A protein surface that mixes hydrophobic side chains with charged groups and exposed backbone poses a double problem: a binder must cover the greasy parts while replacing the water it strips from the polar ones. Here the surface belongs to a nucleotidyltransferase domain-containing protein from Rhodococcus, and the binder is a nanobody. All structures and outcomes are computed, and none has been tested experimentally.

Target: MTGDPEIEHHSGKPRTADTDRLLAVLAAHRSGLRDLAHTYCARDIHVFGSVARGDAGPRSDIDLLASFNGPDYEQLMAMLGFAEQLTELLGVAVDVIARELSVDFVPGPTIALEM

Starting nanobody: EVQLVESGGGLVQAGGSLRLSCAASGFTVSSYLIGWYRQAPGKQRVVVASIDRSGDPGYPDSVKGRFTISRDNAKNTVYLQMNSLKPEDTAVYYCAKNQGTNDPRSLHWGQGTQVTVSS

Predicted structure:
């Protein structure tokens, strides 16, 4: 464990096995994730929530933060469709937050998804 | 506690009108993007109207000109006026608030209200 205080998701505890499992699910579907991100114009995709904190449990969702294009209703449609298609692709529940539509949202630690 | 309660659904003949209400508590409706959504049996939930913090509405082409979203800040309530209803508008209608601080979900959903349009 590094002692770097900046972008560390070690809170003095190791990552849970469910965190590792969900990160592995994301890694295993990288090409499908990239294709869906292109379809929905989802940009700057970051994991947040329990997976990013390292404390996911057996029933945890994957939480994503992303930017979308267009007026608000188009972004809401894209956010909802992206979440639903990702849930089908990954076989686990995915929640997506549109960054520009989220007033006062502070996600905590995040992990950028390399596509 | 963030809550949204939809009401005003029912059975109506094609060409008719309904007004849906979304009564909110636990937050101020004018501080968030609020949307109306619908889900027909066997289909995905889709957006049919949005109203932003400034009060600017948005609609997909499928309902533009027939549906109107509005907001009453004194009653903390959002409305969906639906005119010229078609059988294709039959669905459960939901209102939802976009994310706030300390909530990991993307949207807070209400319970939904059924709209049935008969031919």
């Amino acid at each position: 464990m590094t002692g770097d205080p900046e972008i560390e998701h070690h809170s003095g505890k190791p990552r849970t096995a469910d965190t590792d499992r969900l990160l592995a699910v994301l890694a295993a579907h990288r090409s499908g994730l990239r294709d869906l991100a292109h379809t929905y114009c989802a940009r700057d995709i970051h994991v947040f929530g329990s997976v990013a904190r390292g404390d996911a449990g057996p029933r945890s969702d994957i939480d994503l933060l992303a930017s979308f294009n267009g007026p608000d209703y188009e972004q809401l449609m894209a956010m909802l469709g992206f979440a639903e298609q990702l849930t089908e692709l990954l076989g686990v529940a995915v929640d997506v937050i549109a960054r520009e539509l989220s007033v006062d949202f502070v996600p905590g630690p995040t992990i950028a998804l390399e596509m | 506690e963030v809550q949204l309660v939809e009401s005003g659904g029912g059975l109506v003949q094609a060409g008719g009108s309904l007004r849906l209400s979304c009564a909110a508590s636990g937050f101020t409706v004018s501080s968030y993007l609020i949307g109306w959504y619908r889900q027909a049996p066997g289909k995905q939930r889709v957006v049919v109207a949005s109203i932003d913090r400034s009060g600017d509405p948005g609609y997909p082409d499928s309902v533009k000109g027939r549906f109107t979203i509005s907001r009453d800040n004194a009653k903390n309530t959002v409305y969906l006026q639906m005119n010229s209803l078609k059988p294709e508008d039959t669905a459960v209608y939901y209102c939802a608030k976009n994310q706030g601080t300390n909530d990991p979900r993307s949207l807070h959903w209400g319970q939904g209200t059924q709209v049935t349009v008969s031919s």

Numbering is sequential along each chain. Each variant carries swaps in the nanobody and is compared with the reference, the best design so far. The starting nanobody, the first reference, cannot be placed reliably on the target.

Arg105Tyr with Ser106Thr, both in the CDR3 loop, is predicted to weaken binding. Neither design has a dependable pose, so contacts cannot explain why.

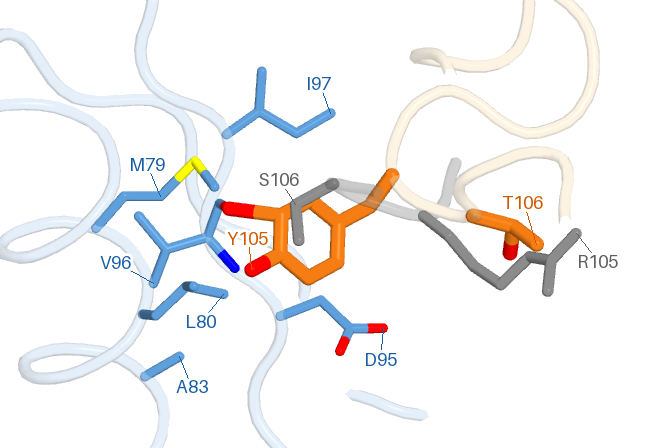
Arg105Tyr and Ser106Thr near target Met79, Asp95 and Ile97, with old side chains gray, new ones orange and target residues blue. Throughout, dashed lines are the polar contacts of just the one model drawn; the text follows the consensus of the predictions, so the two can differ.

Gly58Asn in CDR2, paired with Ser106Gly, reduces predicted binding. The nanobody's placement remains uncertain.

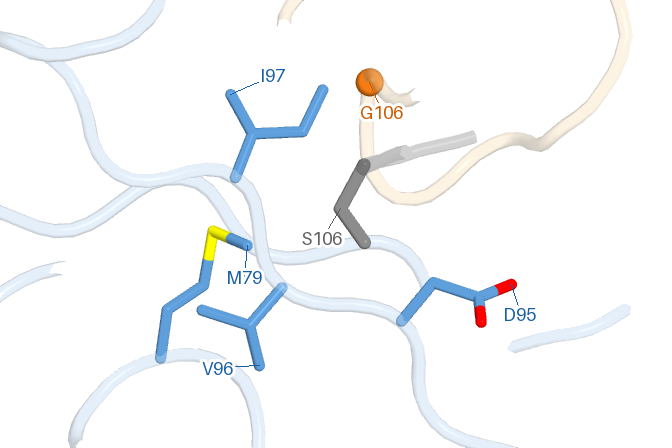
Ser106Gly beside target Met79, Asp95, Val96 and Ile97.

Leu33Lys in CDR1, together with Gly58Val, is predicted to impair binding. Again there is no trustworthy interface to interpret.

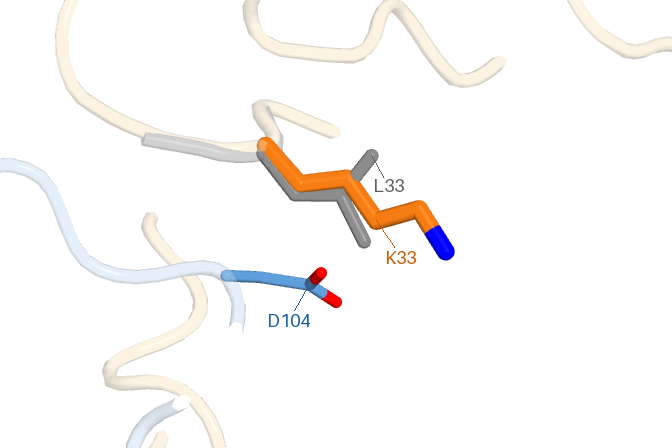
Leu33Lys near target Asp104, with the old binder laid onto the new pose.

Leu33Ile alone greatly improves predicted binding. A defined pose emerges, with Ile33 resting against target Leu101. Isoleucine keeps leucine's hydrophobicity but branches closer to the backbone, so shape probably makes the difference. This variant becomes the reference.

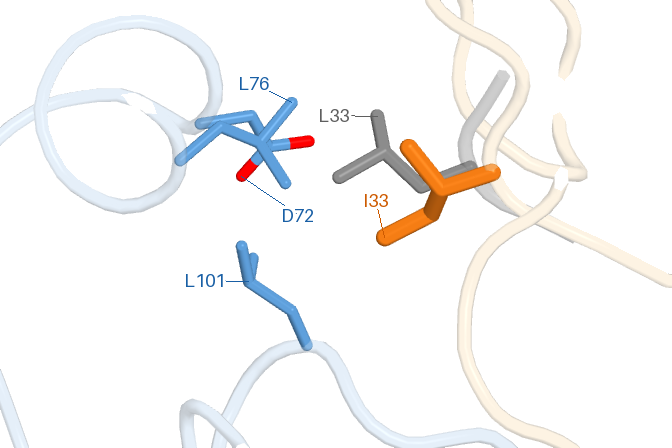
Leu33Ile with target Asp72, Leu76 and Leu101.

Tyr32Arg in CDR1, with Ser106Tyr, is predicted to weaken binding sharply. In the reference, Tyr32 lies against target Val103, while Ser106 fits against target Met79 and Ile97 and hydrogen-bonds to Asp95 and the Val96 backbone. The variant has no reliable pose. A ring may be too large for the serine's niche, although either swap could be responsible.

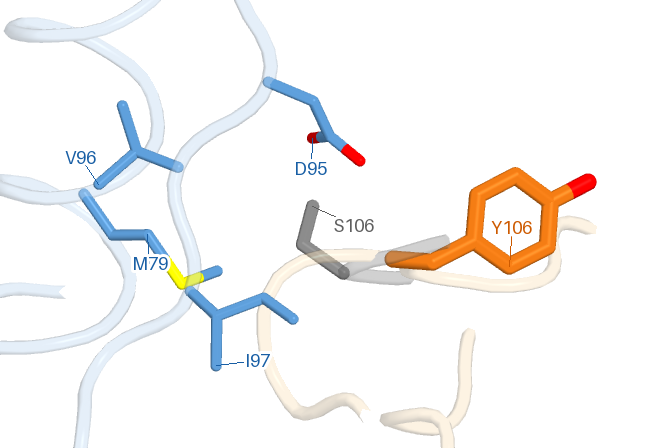
Ser106Tyr, laid onto the earlier pose, beside target Met79, Asp95, Val96 and Ile97.

With Asn98Tyr and Pro104Val, both in CDR3, predicted binding is improved. Asn98 only hydrogen-bonds to the backbone of target Leu101. Tyr98 instead covers target Leu76, Met79 and Leu101 and hydrogen-bonds to Ser102 and the Ala98 backbone, a setting suited to a hydrophobic ring with a polar tip. Position 104 just grazes target Asp95 before and after. Elsewhere, contacts form with target Tyr73 and Phe105, while some with Val103 and Ile97 disappear. Both swaps are carried forward.

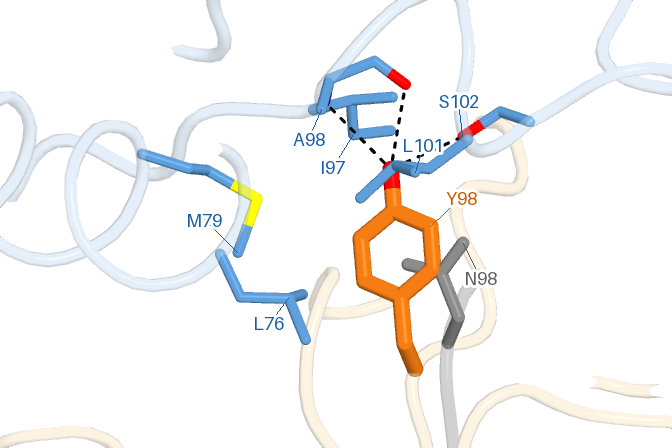
Asn98Tyr among target Leu76, Met79, Ala98, Leu101 and Ser102.

Tyr59Phe in CDR2, with Tyr98Glu, greatly reduces predicted binding. Glu98 still reaches target Leu76 and Leu101 but loses Met79 and the tyrosine's hydrogen bonds. The pose shifts, and position 59 loses its backbone hydrogen bond to target Tyr73. Burying a carboxylate among leucines is probably costly, though the swaps are not tested separately.

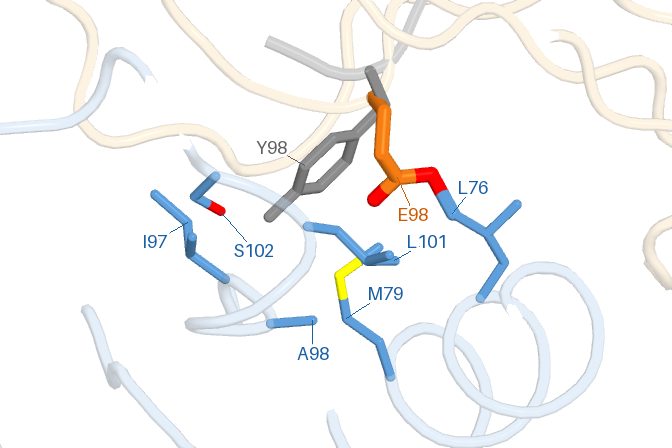
Tyr98Glu facing target Leu76, Met79 and Leu101.

Arg105Asn is predicted to impair binding. Arg105 forms a salt bridge with target Asp61, whereas the shorter, neutral asparagine merely brushes target Asp95. The lost charge pair is the likely cause.

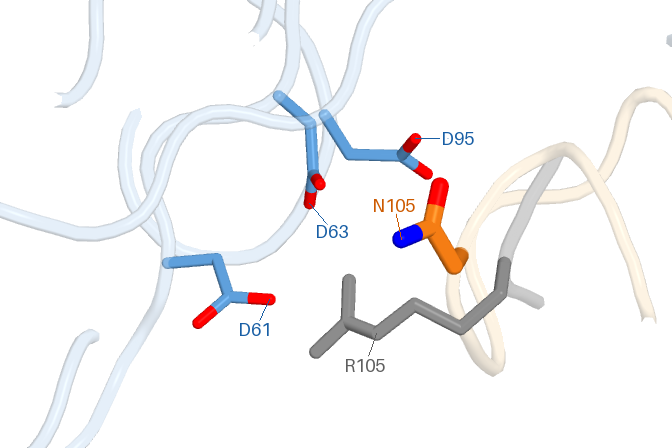
Arg105Asn near target Asp61, Asp63 and Asp95.

Ile33Pro, combined with Ser50Ala in CDR2, is predicted to weaken binding severely. Ala50 keeps the serine's contact with target Tyr73, but Pro33 loses target Leu101. Despite some new contacts elsewhere, binder Ser106 also gives up its hydrogen bonding to target Asp95. Proline, which restricts the backbone, is the more plausible culprit, but this pair cannot establish that.

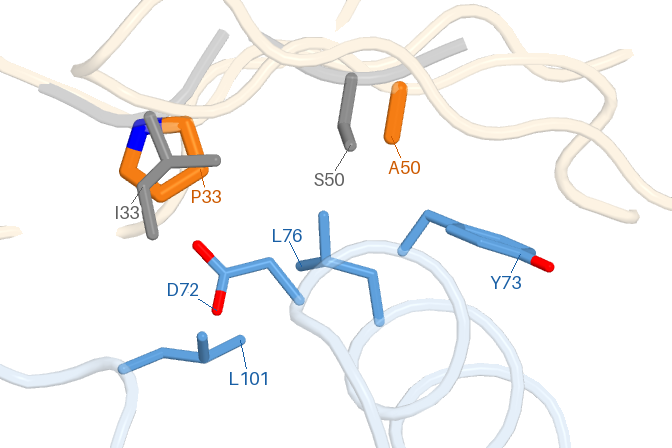
Ile33Pro and Ser50Ala with target Tyr73, Leu76 and Leu101.

Asn102Glu, in CDR3, is predicted to strengthen binding. The asparagine lies against target Phe48, Phe105 and Pro107. Glutamate keeps both phenylalanines, trades Pro107 for Gly49, and adds a salt bridge to target Arg53 and a hydrogen bond to the target's Gly108 backbone. This carboxylate has polar partners, which probably explains the gain. The swap joins the reference.

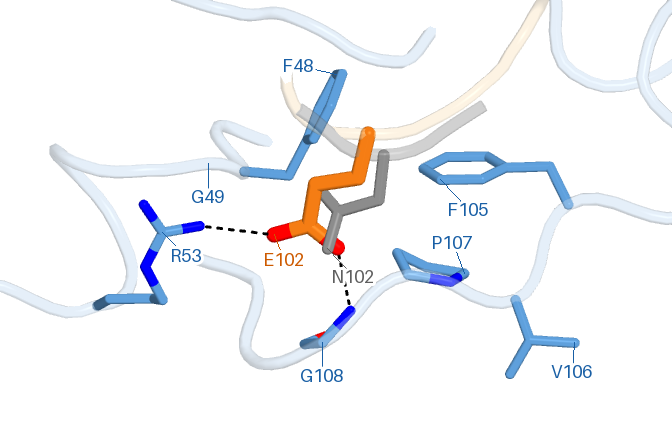
Asn102Glu among target Phe48, Arg53, Phe105 and Gly108.

With Tyr98Asn, a return to the starting residue, predicted binding is greatly reduced. The ring's contacts give way to a hydrogen bond with the backbone of target Leu101, the pose shifts, and binder Glu102 loses its bridge to target Arg53. This single swap isolates the value of Tyr98 and suggests that it also positions the rest of the loop.

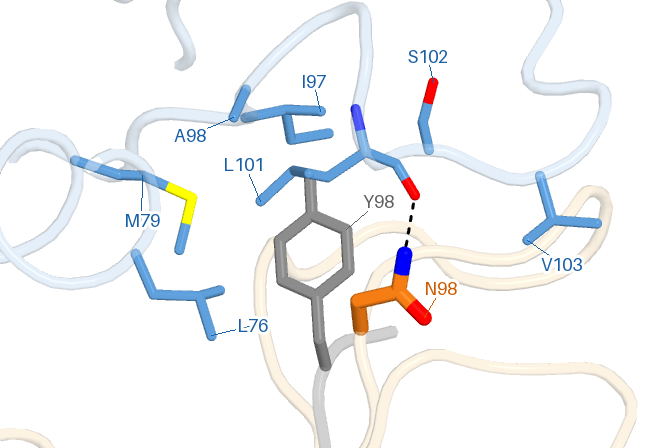
Tyr98Asn beside target Leu76, Met79, Leu101 and Ser102.

Gly100Phe, in CDR3, leaves predicted binding essentially unchanged. Glycine scarcely reaches target Ile97, Ser102 and Phe105, while phenylalanine presses against these and Asp104. However, binder Tyr98, Glu102 and Ser106 each lose some packing, so the gains and losses may cancel. The reference keeps glycine.

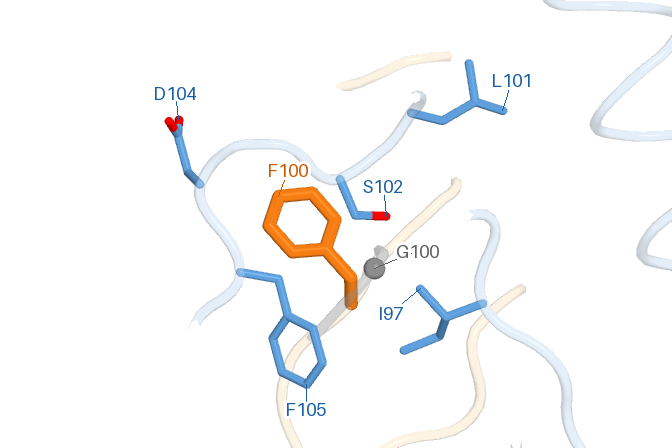
Gly100Phe with target Ile97, Ser102, Asp104 and Phe105.

Gly100Trp with Ser106Trp is predicted to impair binding heavily. Trp100 meets target Phe105, and Trp106 lies on target Asp95 and Ile97, but the serine's hydrogen bonds vanish and binder Glu102 leaves target Phe48 and Gly49. Bulk appears to be a poor substitute for a close polar fit, although the cost cannot be assigned to one swap.

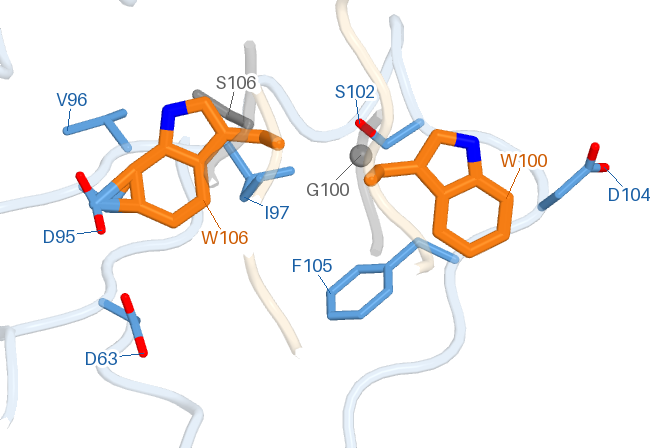
Gly100Trp and Ser106Trp near target Asp95, Val96, Ile97 and Phe105.

Thr101Ser with Arg105Lys, both in CDR3, improves predicted binding. Lysine preserves the salt bridge to target Asp61. Serine, like threonine, only skims target Ile97 and Phe105, now brushing Phe48 too, and binder Ser106 loses its contact with target Met79. These contacts do not explain the gain, and neither swap can be credited alone. Both enter the reference.

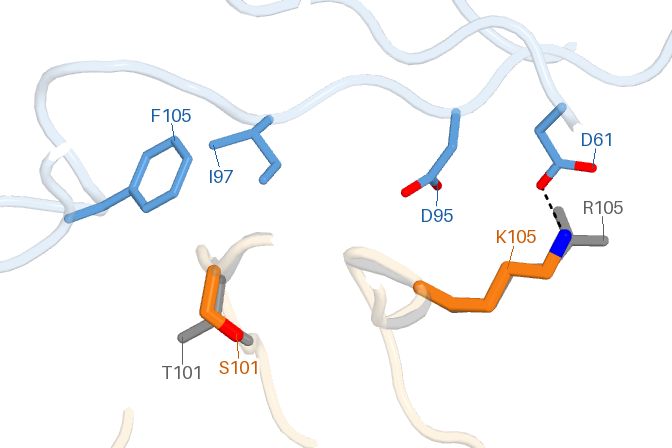
Thr101Ser and Arg105Lys with target Asp61, Asp95, Ile97 and Phe105.

With Gly100Val and Lys105Asn, predicted binding is reduced. Valine makes fuller contact than glycine with target Ile97, Ser102 and Phe105, but the bridge to target Asp61 is gone. The earlier Arg105Asn result points to the missing charge as the likelier cause.

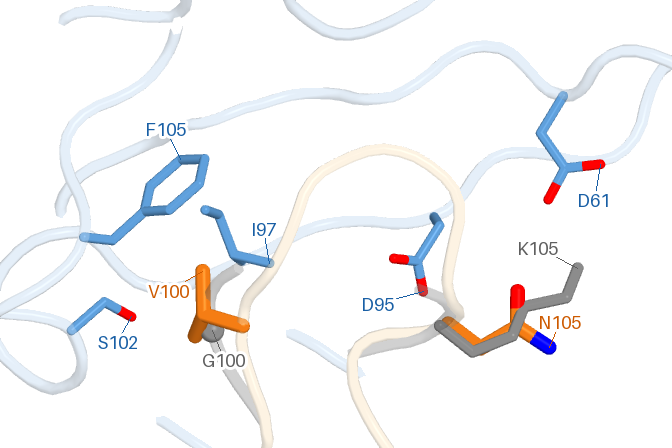
Gly100Val and Lys105Asn near target Asp61, Ile97, Ser102 and Phe105.

Tyr98Met with Val104Leu is predicted to weaken binding. Methionine still touches target Met79, Leu101 and Ser102 but lacks the tyrosine's hydrogen bonds and its reach to Leu76. Binder Glu102 again loses target Arg53, while position 104 remains at the fringe of target Asp95. The pattern suggests that hydrophobicity alone cannot replace Tyr98.

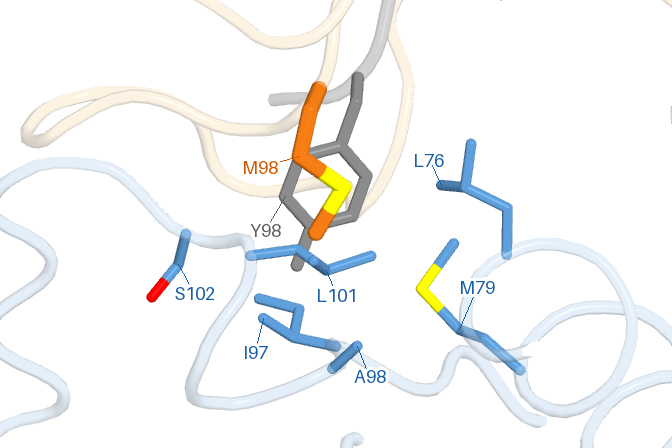
Tyr98Met among target Leu76, Met79, Ala98, Leu101 and Ser102.

The best design overall carries Leu33Ile, Asn98Tyr, Thr101Ser, Asn102Glu, Pro104Val and Arg105Lys. Its predicted binding is greatly improved over the start, and its interface is modelled with confidence.

Final nanobody: EVQLVESGGGLVQAGGSLRLSCAASGFTVSSYIIGWYRQAPGKQRVVVASIDRSGDPGYPDSVKGRFTISRDNAKNTVYLQMNSLKPEDTAVYYCAKYQGSEDVKSLHWGQGTQVTVSS

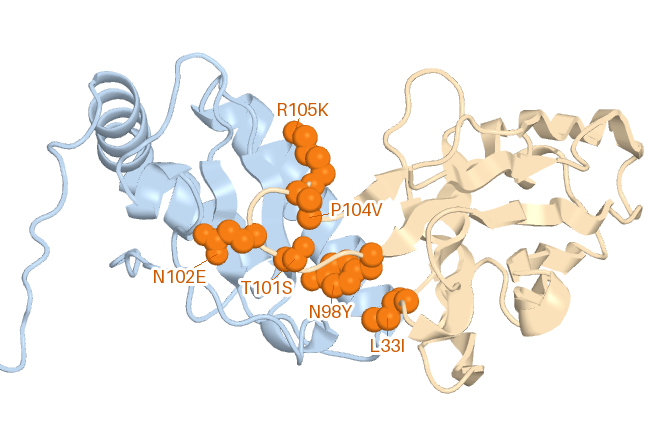
The final complex, with the target pale blue, the binder pale orange and side chains that differ from the start as orange spheres.

Against this target, the predictions favor a hydrophobic center with matched charges around it. Binder position 33 suits isoleucine, against target Leu101. Position 98 suits tyrosine, which covers target Leu76, Met79 and Leu101 while also hydrogen-bonding. The binder's framework residues Tyr37, Val46, Val47, Pro60 and Trp109, never varied here, extend the cover across target Tyr73, Met77 and Leu80.

In CDR3, the predictions favor glutamate at 102, which joins binder Asp103 in pairing with target Arg53, and a positive side chain at 105 for target Asp61. A small, hydrogen-bonding serine appears to suit 106, although it is only ever replaced alongside another swap. Extra bulk at 100 brings no predicted benefit. The changes to avoid are removing the tyrosine at 98 or the charge at 105 and, on the weaker evidence of paired swaps, putting proline or lysine at 33 or large rings at 106.